Student: The surface in question belongs to phosphoheptose isomerase from Bacteria, and a 75-residue minibinder covers a patch of it built from helices and the loops beside them.
The target sequence is: MKKRTTIWLIDIDGTVCEDIPNEQAYLFGAAKPLPGALEKVKEFYERGDRVTFFTSRTSEHAEITEAWLKNHGFPFESVCYNKPRINEGEEYHWIDNKSVYSSYLPEGLR
The starting binder is: SKREELHKELYKLYRKARKKLRKAKKKGSKESFREIMKEVMKDFKKLAKKYPGYGKELLAFFKNLLAIIMMNRRD

Co-folded model of the target and the binder:
Amino acid sequence: MKKRTTIWLIDIDGTVCEDIPNEQAYLFGAAKPLPGALEKVKEFYERGDRVTFFTSRTSEHAEITEAWLKNHGFPFESVCYNKPRINEGEEYHWIDNKSVYSSYLPEGLR
Amino acid sequence: SKREELHKELYKLYRKARKKLRKAKKKGSKESFREIMKEVMKDFKKLAKKYPGYGKELLAFFKNLLAIIMMNRRD
């Protein structure tokens, strides 16, 4: 079988930590990590995949967000900020000329 | 809630420190970074006494803020 490298685009709030809306940015610095999220992201990284977090947080919060990720031991190459915010009744749809796989994980990454 | 109150106080401490870090970095003053560190430690001790049941969250926030301070000193 051909080896394949995955680029993981991983959400932050509600996915690797407690679900924090942008209006409560004061919660970012000591956000509670979700159980199992770190181990899963490490698994991706250790098998040679690439990790980028993709968040609706604004770039104003980049320092505290990236410090939190690093101090909790999350491996990543970058963080992409300003993902469009999703409201009740909305969903993301990804359209690309490359293959895309997506997961809906209401309980977060594990 | 007490947790929300604590986090708001921690965020205020972070924003105050961030302002001082930007000034210290612009001037290149190592003494200013040491003073910022002392002030942060003092404020964290006060919050630890005020919120005794929140040691894990305080430690997590403090580690994050320390990392931010050290990055700004080295840049």
């Amino acid at each position: 079988m051909k080896k394949r490298t995955t680029i993981w685009l991983i959400d932050i709030d509600g996915t690797v930590c407690e679900d924090i809306p942008n209006e409560q940015a004061y919660l970012f610095g000591a956000a509670k990590p979700l159980p199992g999220a770190l181990e899963k992201v490490k698994e991706f990284y250790e098998r040679g995949d690439r990790v980028t977090f993709f968040t609706s947080r604004t770039s104003e919060h980049a320092e505290i967000t990236e410090a939190w990720l690093k101090n909790h031991g999350f491996p990543f190459e970058s963080v992409c900020y300003n993902k469009p915010r999703i409201n009740e009744g909305e969903e993301y749809h990804w359209i690309d000329n490359k293959s895309v796989y997506s997961s809906y994980l209401p309980e977060g990454l594990r | 809630s007490k947790r929300e109150e604590l986090h708001k106080e921690l965020y205020k401490l972070y924003r105050k420190a961030r302002k001082k870090l930007r000034k210290a970095k612009k001037k290149g003053s190592k003494e200013s970074f040491r003073e910022i560190m002392k002030e942060v430690m003092k404020d964290f001790k006060k919050l630890a006494k005020k919120y005794p049941g929140y040691g894990k969250e305080l430690l997590a926030f403090f580690k994050n803020l320390l990392a931010i301070i050290m990055m700004n000193r080295r840049d």
What does that patch offer a binder?

Tutor: Its greasy part is the target's Tyr26, Leu27, Ile64, Ala67 and Trp68, with small Gly29 and Ala30 in a loop. Around that lie acidic Glu60 and Glu63, basic Lys32 and Lys70, and polar Asn71 and His72. The binder meets it with helices 1 and 3. Keep in mind that nobody has measured binding here: structures and outcomes alike come from a structure prediction model.

Student: The first design makes two swaps, p.Lys8Glu in helix 1 and p.Ile68Glu in helix 3. Lys8 lies against the target's Tyr26, and Ile68 against its Glu63, Ile64 and Ala67. Would the pair help or hurt the interaction with the target?

Tutor: Hurt, and badly, according to the prediction. The model no longer settles on a binding pose, so there are no new contacts to read. Glu68 would probably put a negative charge beside the target's Glu63 and lose greasy contact, but the two swaps can't be separated. The start remains the running best.

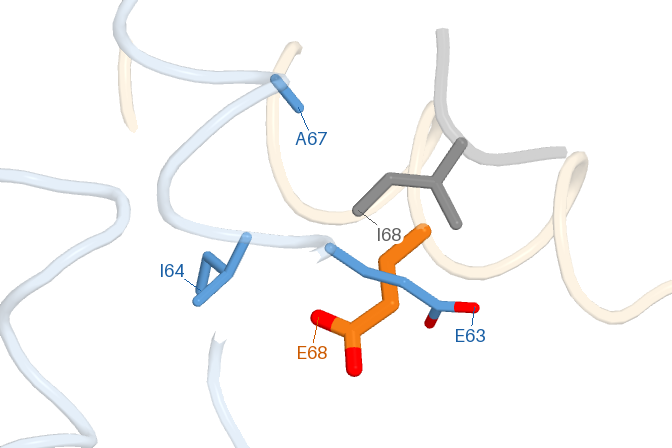
Close-up of p.Ile68Glu, with the old side chain in gray, the new one in orange and the target's Glu63, Ile64 and Ala67 in blue. In every panel, a dashed line is a polar contact in that particular model; the description keeps to bonds found in a majority of the models.

Student: Next come p.Glu4Asn, p.Tyr14Gln, p.Glu57Gln and p.Asn64Phe. Glu4 hydrogen-bonds to Tyr26 and lies against it, Tyr14 covers Ile64, and Glu57 only grazes Ala30 and Lys32. Asn64 hydrogen-bonds to Gly29's backbone and to Asn71, and touches Ala67 and Trp68. How do these swaps alter the interaction?

Tutor: It is predicted to be greatly diminished against the running best, which stays. Again no trustworthy pose emerges. Phe64 can't make the hydrogen bonds of Asn64's side chain, a plausible part of the loss, though any of the four could contribute.

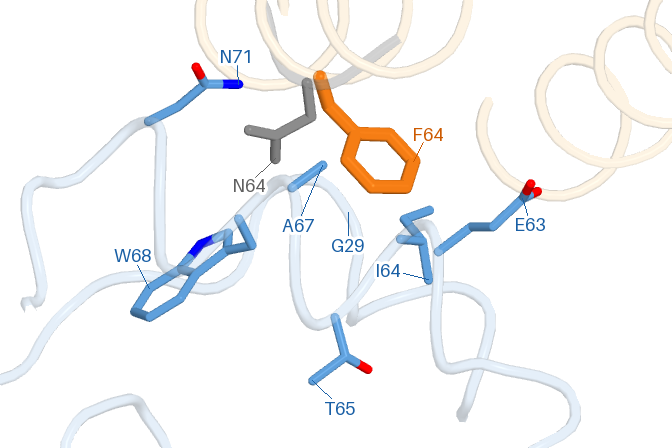
Close-up of p.Asn64Phe, laid onto the earlier design's pose, with the target's Gly29, Glu63, Ile64, Thr65, Ala67, Trp68 and Asn71.

Student: Now p.Phe61Leu with p.Asn64Met, both in helix 3. Phe61 covers the target's Gly29, Ala30 and Ile64, while Asn64 has the contacts just described. Does this reduce how well the binder holds onto the target?

Tutor: Yes, the predicted hold is weaker than the running best's, so neither swap is kept. Leu61 touches only Gly29, and Met64 rests on Gly29 and Asn71. The binder's Arg15 and Arg22 gain salt bridges to Glu60 and Glu63, but Arg3 loses its own to Glu18. The likely reason is lost aromatic surface at 61, lost polarity at 64, or both.

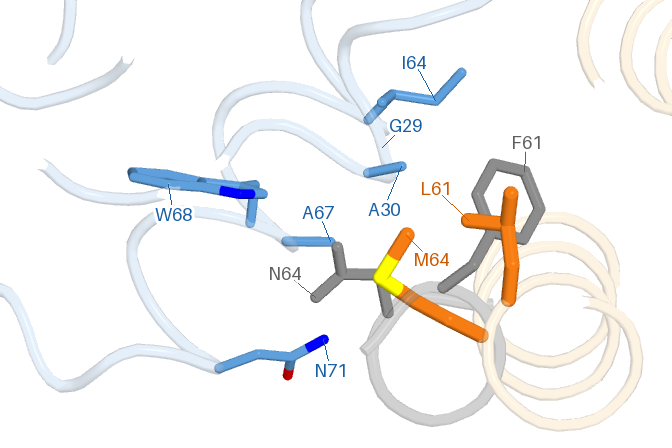
Close-up of p.Phe61Leu and p.Asn64Met with the target's Gly29, Ala30, Ile64, Ala67, Trp68 and Asn71.

Student: Position 61 changes again in the next design, p.Phe61Glu, together with p.Ile68Leu. Phe61 still covers Gly29, Ala30 and Ile64, and Ile68 still covers Glu63, Ile64 and Ala67. Help or hurt?

Tutor: Hurt, by a large predicted margin, and the running best is unchanged. The pose is lost. A charged Glu61 is poorly suited to Ile64 and Ala30, which seems the likelier problem, since Leu68 stays greasy; the design doesn't prove it.

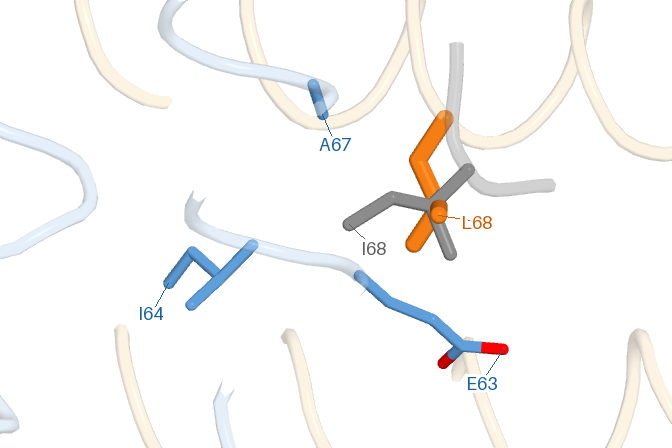
Close-up of p.Ile68Leu with the target's Glu63, Ile64 and Ala67.

Student: Then p.Lys63Asn and p.Asn64Thr. Lys63 hydrogen-bonds to Asn71 through its backbone, and Asn64 bonds to Gly29's backbone and to Asn71 while touching Ala67 and Trp68. How is the interaction altered?

Tutor: It is predicted to be enhanced, so both swaps carry forward into a new running best. Thr64 keeps the bond to Gly29's backbone and rests on Gly29, Ala67 and Trp68. Asn63 merely grazes Asn71. Thr is small and part greasy, part polar, which may suit this mixed spot, yet hydrogen bonds to Asn71 are lost, so the contacts don't fully explain the gain.

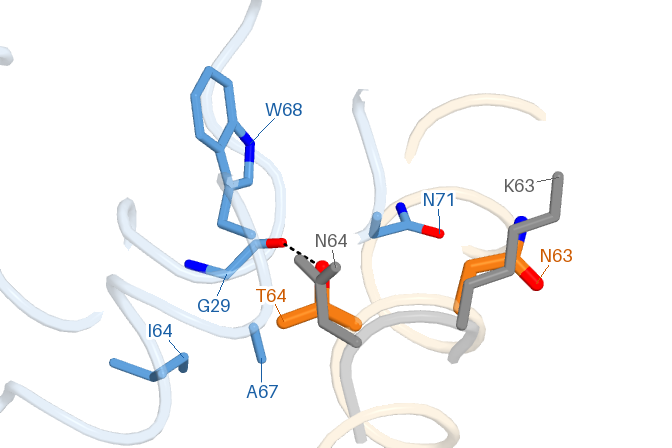
Close-up of p.Lys63Asn and p.Asn64Thr with the target's Gly29, Ile64, Ala67, Trp68 and Asn71.

Student: A single swap follows, p.His7Lys in helix 1. His7 lies against Tyr26, Leu27 and Ala30. Does Lys reduce the binder's hold?

Tutor: Yes, the hold is predicted to be far weaker than the running best's, which stands. No dependable pose remains. Because this swap is alone, the loss belongs to it; a long, charged side chain is probably unwelcome beside Leu27 and Ala30.

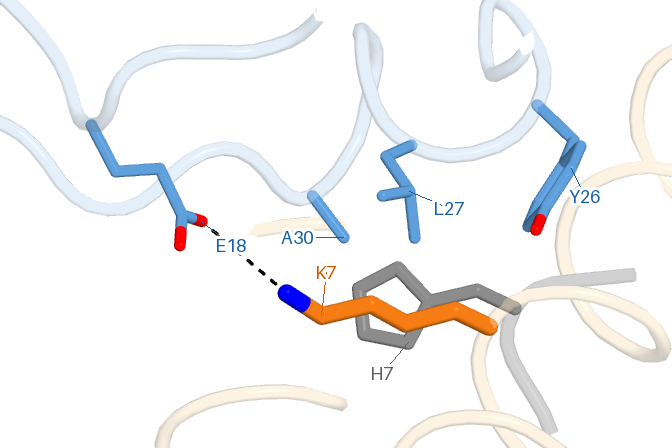
Close-up of p.His7Lys with the target's Glu18, Tyr26, Leu27 and Ala30.

Student: Another single swap is p.Arg18Met, also in helix 1. In the running best, Arg18 lies along the target's Glu63. Would Met help or hurt?

Tutor: Hurt, with a large predicted drop, so Arg18 stays. Met18 hardly reaches Glu63. Arg22 picks up a salt bridge there, but Ala60 and Phe61 lose contact with Ala30, and Thr64 with Gly29. Met has no positive charge to offer the acidic target residues, which is the likely reason.

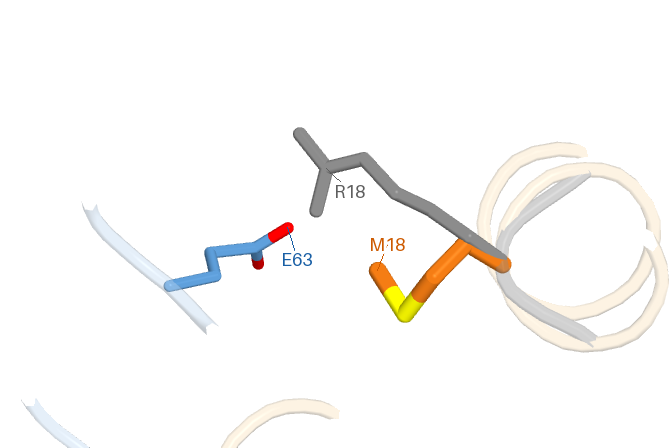
Close-up of p.Arg18Met with the target's Glu63.

Student: What about p.Ser32Met in helix 2? Ser32 has no steady contact with the target. How does the swap alter the interaction?

Tutor: The prediction has it enhanced, and Met32 joins the running best. It has no steady target contact either, so the interface doesn't explain the gain. An effect within the binder itself is possible, but the contacts can't show it.

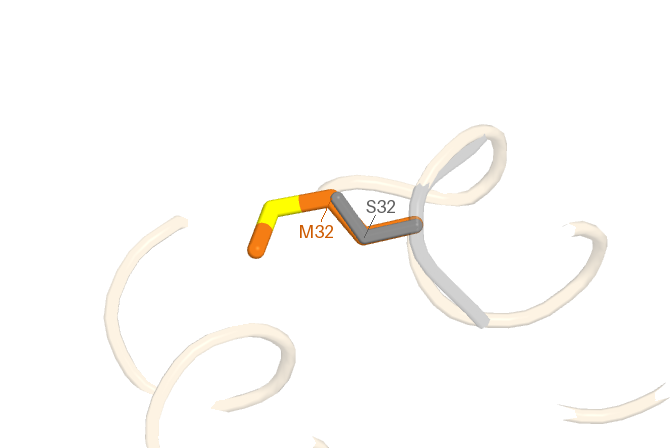
Close-up of p.Ser32Met, where no target residue is close enough to be drawn.

Student: Now p.Tyr14Ile and p.Asn63Asp. Tyr14 hydrogen-bonds to Glu63 and covers Ile64; Asn63 just grazes Asn71. Does this pair reduce the hold on the target?

Tutor: Yes, very much so in the prediction, and the running best holds its place. The pose falls apart. Ile14 could still offer grease to Ile64 but can't hydrogen-bond to Glu63, a likely cost, though Asp63 may share the blame.

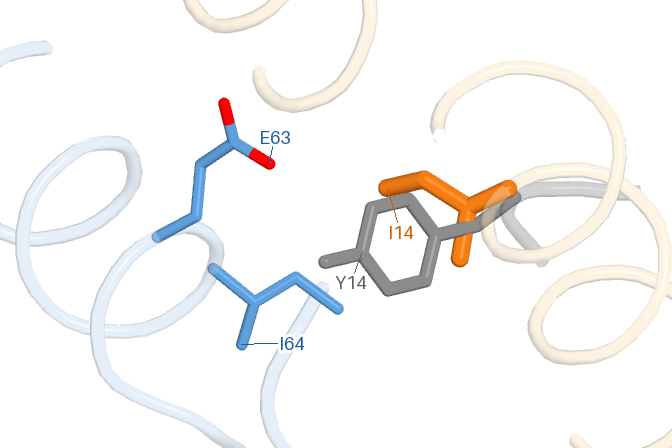
Close-up of p.Tyr14Ile with the target's Glu63 and Ile64.

Student: Four swaps come together next: p.Glu4Tyr, p.Lys8Leu, p.Ala60Arg and p.Phe61Leu. Glu4 hydrogen-bonds to Tyr26 and lies on it, as Lys8 also does. Ala60 touches Ala30, and Phe61 covers Gly29 and Ala30. Help or hurt?

Tutor: Hurt, and heavily, by the model's reckoning; none is kept. There is no reliable pose. Arg60 would be bulky and charged where a small Ala met Ala30, a plausible cause, but four simultaneous swaps can't be untangled.

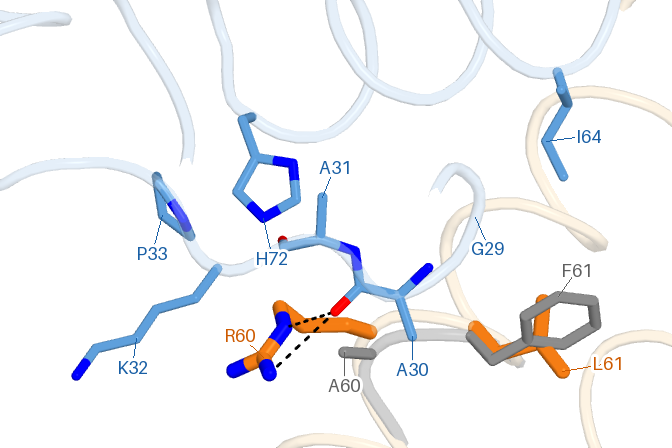
Close-up of p.Ala60Arg and p.Phe61Leu with the target's Gly29, Ala30, Ala31, Lys32, Pro33, Ile64 and His72.

Student: Position 18 returns with p.Arg18Met, now beside p.Lys19Arg. Arg18 lightly touches Glu60 and Glu63, and Lys19 has no steady contact. How is the interaction altered?

Tutor: It is predicted to be strongly diminished, leaving the running best as it was. Met18 just brushes Glu63, and Arg19 reaches nothing steady. That agrees with the earlier design in which p.Arg18Met stood alone: losing the positive charge near two acids is the probable cause.

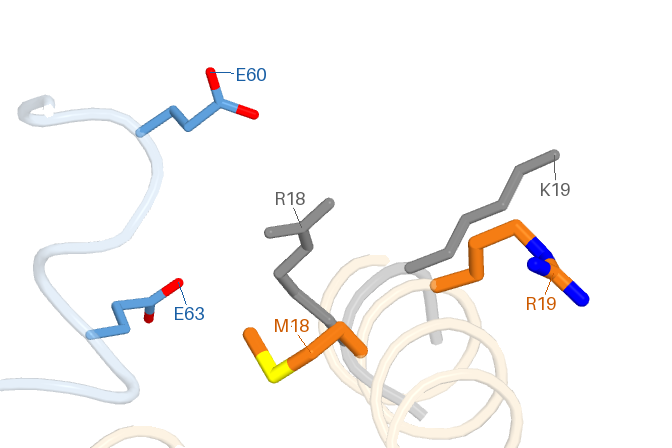
Close-up of p.Arg18Met and p.Lys19Arg with the target's Glu60 and Glu63.

Student: The next design combines p.His7Ala, p.Ala60Asp, p.Phe61Tyr and p.Ala67Ile. His7 now lies on Leu27, Ala60 on Ala30, and Phe61 on Gly29 and Ala30. The binder's Ala67 touches the target's own Ala67. Does the set reduce the hold?

Tutor: No, the hold is predicted to become firmer, and all four carry forward. Asp60 hydrogen-bonds to Asn71 and His72, with a further bond from its backbone to Asn71. Tyr61 keeps Phe61's contacts, and Ile67 spreads over the target's Ala67, Lys70 and Asn71. Ala7 scarcely touches Tyr26 and Leu27, and Thr64 loses its bond to Gly29's backbone. New polar and greasy contacts in helix 3 probably outweigh those losses, with no single swap isolated.

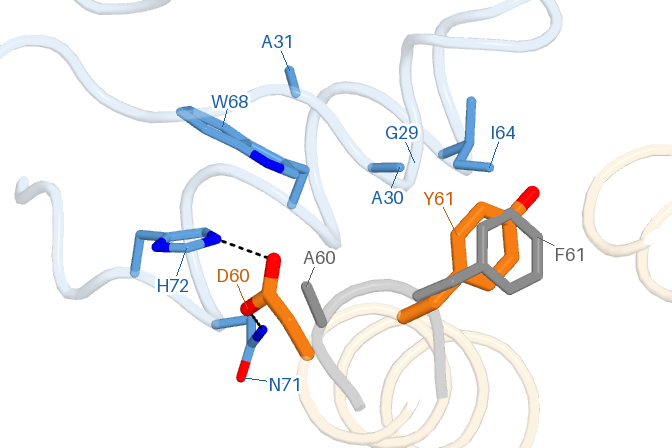
Close-up of p.Ala60Asp and p.Phe61Tyr with the target's Gly29, Ala30, Ala31, Ile64, Trp68, Asn71 and His72.

Student: Then p.Arg3Ile, p.Glu4Phe and p.Tyr61Ser. Arg3 has a salt bridge to Glu18 and a hydrogen bond to Ala30's backbone, but sits near like-charged Lys32. Glu4 bonds to Tyr26 and lies on it; Tyr61 covers Gly29 and Ala30. Help or hurt?

Tutor: Hurt, with a large predicted loss against the running best, which stays. Ile3 finds no steady contact, Phe4 moves onto Leu27, and Ser61 hardly meets Gly29 and Ala30. Ser is probably too small to replace the aromatic ring, though the three swaps share the result.

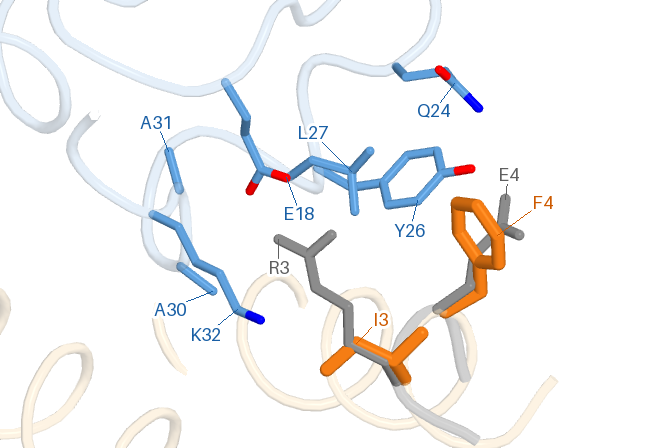
Close-up of p.Arg3Ile and p.Glu4Phe with the target's Glu18, Gln24, Tyr26, Leu27, Ala30, Ala31 and Lys32.

Student: Now p.Lys8Phe, p.Tyr11Val and p.Ile67Met. Lys8 and Tyr11 both lie on Tyr26, and Ile67 covers the target's Ala67, Lys70 and Asn71. How do they alter the interaction?

Tutor: It is predicted to be greatly diminished, and none is adopted. Yet Phe8 and Val11 still rest on Tyr26, and Met67 gives up only Asn71. Asp60 also loses a hydrogen bond to Asn71. These modest changes don't account for so large a drop.

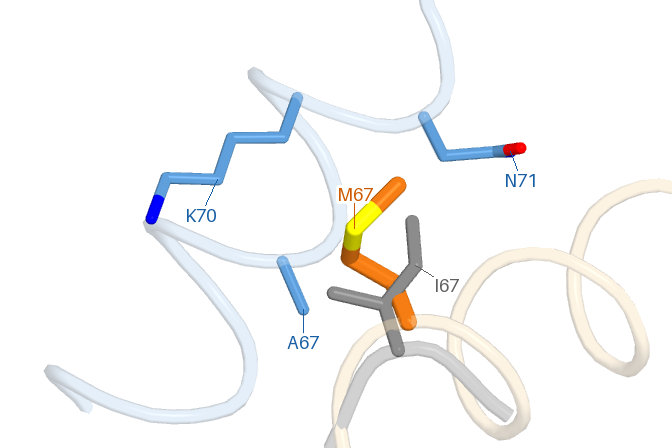
Close-up of p.Ile67Met with the target's Ala67, Lys70 and Asn71.

Student: Next, p.Arg3Phe, p.Glu57Asp and p.Met70Glu. Arg3 has the bonds to Glu18 and Ala30 and the awkward nearness to Lys32; Glu57 and Met70 have no steady contact. Does this reduce the hold?

Tutor: No, the predicted hold is firmer, and all three swaps enter the running best. Phe3 lies on Lys32, Asp57 forms a salt bridge with Lys32, and Glu70 still touches nothing steadily. Replacing a like charge near Lys32 with an opposite one likely helps, although the swaps weren't tested apart.

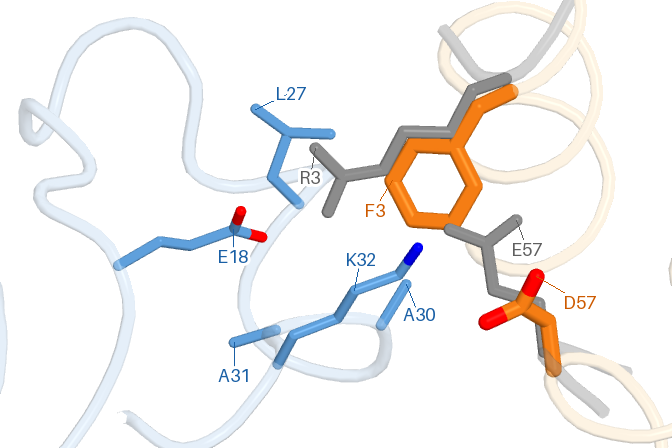
Close-up of p.Arg3Phe and p.Glu57Asp with the target's Glu18, Leu27, Ala30, Ala31 and Lys32.

Student: From there, p.Phe3Leu and p.Lys8Arg. Phe3 lies on Lys32 and Lys8 on Tyr26. Help or hurt?

Tutor: Neither, really: the prediction is about level, and the running best keeps Phe3 and Lys8. Leu3 only skims Lys32, while Arg8 stays on Tyr26 and adds a hydrogen bond to it. The loss and gain may cancel.

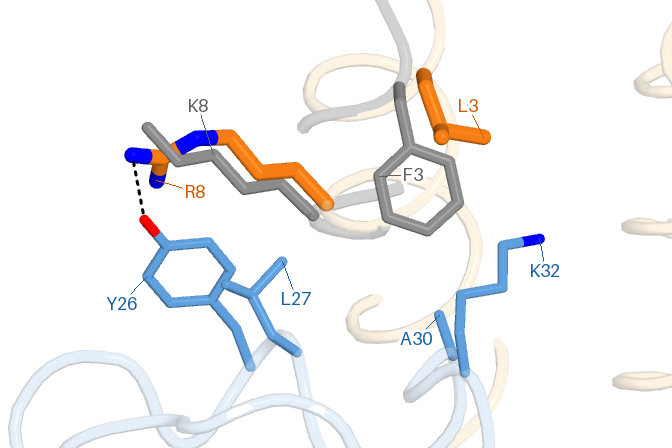
Close-up of p.Phe3Leu and p.Lys8Arg with the target's Tyr26, Leu27, Ala30 and Lys32.

Student: And p.Glu4Ile with p.Met71Lys? Glu4 now hydrogen-bonds to Gln24, and Met71 grazes Glu63, Ala67 and Lys70. How is the interaction altered?

Tutor: It is predicted to be essentially unaltered, so the running best stays. Ile4 just brushes Tyr26, Lys71 has no steady contact, and Asp60 loses its side-chain hydrogen bonds to Asn71 and His72. The contacts don't explain why so little changes overall.

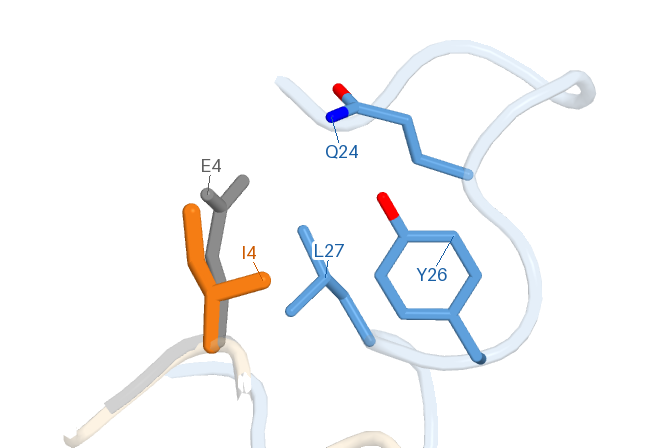
Close-up of p.Glu4Ile with the target's Gln24, Tyr26 and Leu27.

Student: Which design finishes on top?

Tutor: The one that brought in Phe3, Asp57 and Glu70, on top of Ala7, Met32, Asp60, Tyr61, Asn63, Thr64 and Ile67. It is predicted to be far better than the start.
The final binder is: SKFEELAKELYKLYRKARKKLRKAKKKGSKEMFREIMKEVMKDFKKLAKKYPGYGKDLLDYFNTLLIIIEMNRRD

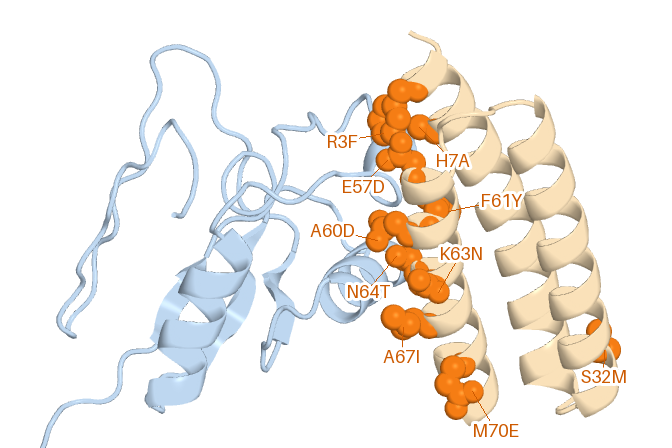
The whole final complex, with the target in pale blue, the binder in pale orange and the side chains that differ from the start as orange spheres.

Student: So what does this target want from a binder?

Tutor: The predictions favor a positive Arg18 near Glu60 and Glu63; that is among the firmest lessons, since Met failed there alone and again in company. At position 7, Lys alone is strongly disfavored, while His and small Ala both appear in good designs.

The rest is less certain, because swaps came together. In helix 3, the predictions favor an aromatic residue at 61 over Gly29 and Ala30, greasy Ile at 67 and 68, small polar Thr at 64, and Asp at 60 to bond with Asn71 and His72. Asp57 suits Lys32. In helix 1, Tyr14 serves Glu63 and Ile64, and Tyr11 covers Tyr26. Lys or Arg looks acceptable at 8, as does Phe or Leu at 3, while position 4 seems to tolerate Glu or Ile.

What to avoid, with the same caution, is acid at 61 or 68, and a shrunken side chain at 61. Met32 is a reminder that a predicted gain can arise away from the interface, for reasons the contacts don't reveal.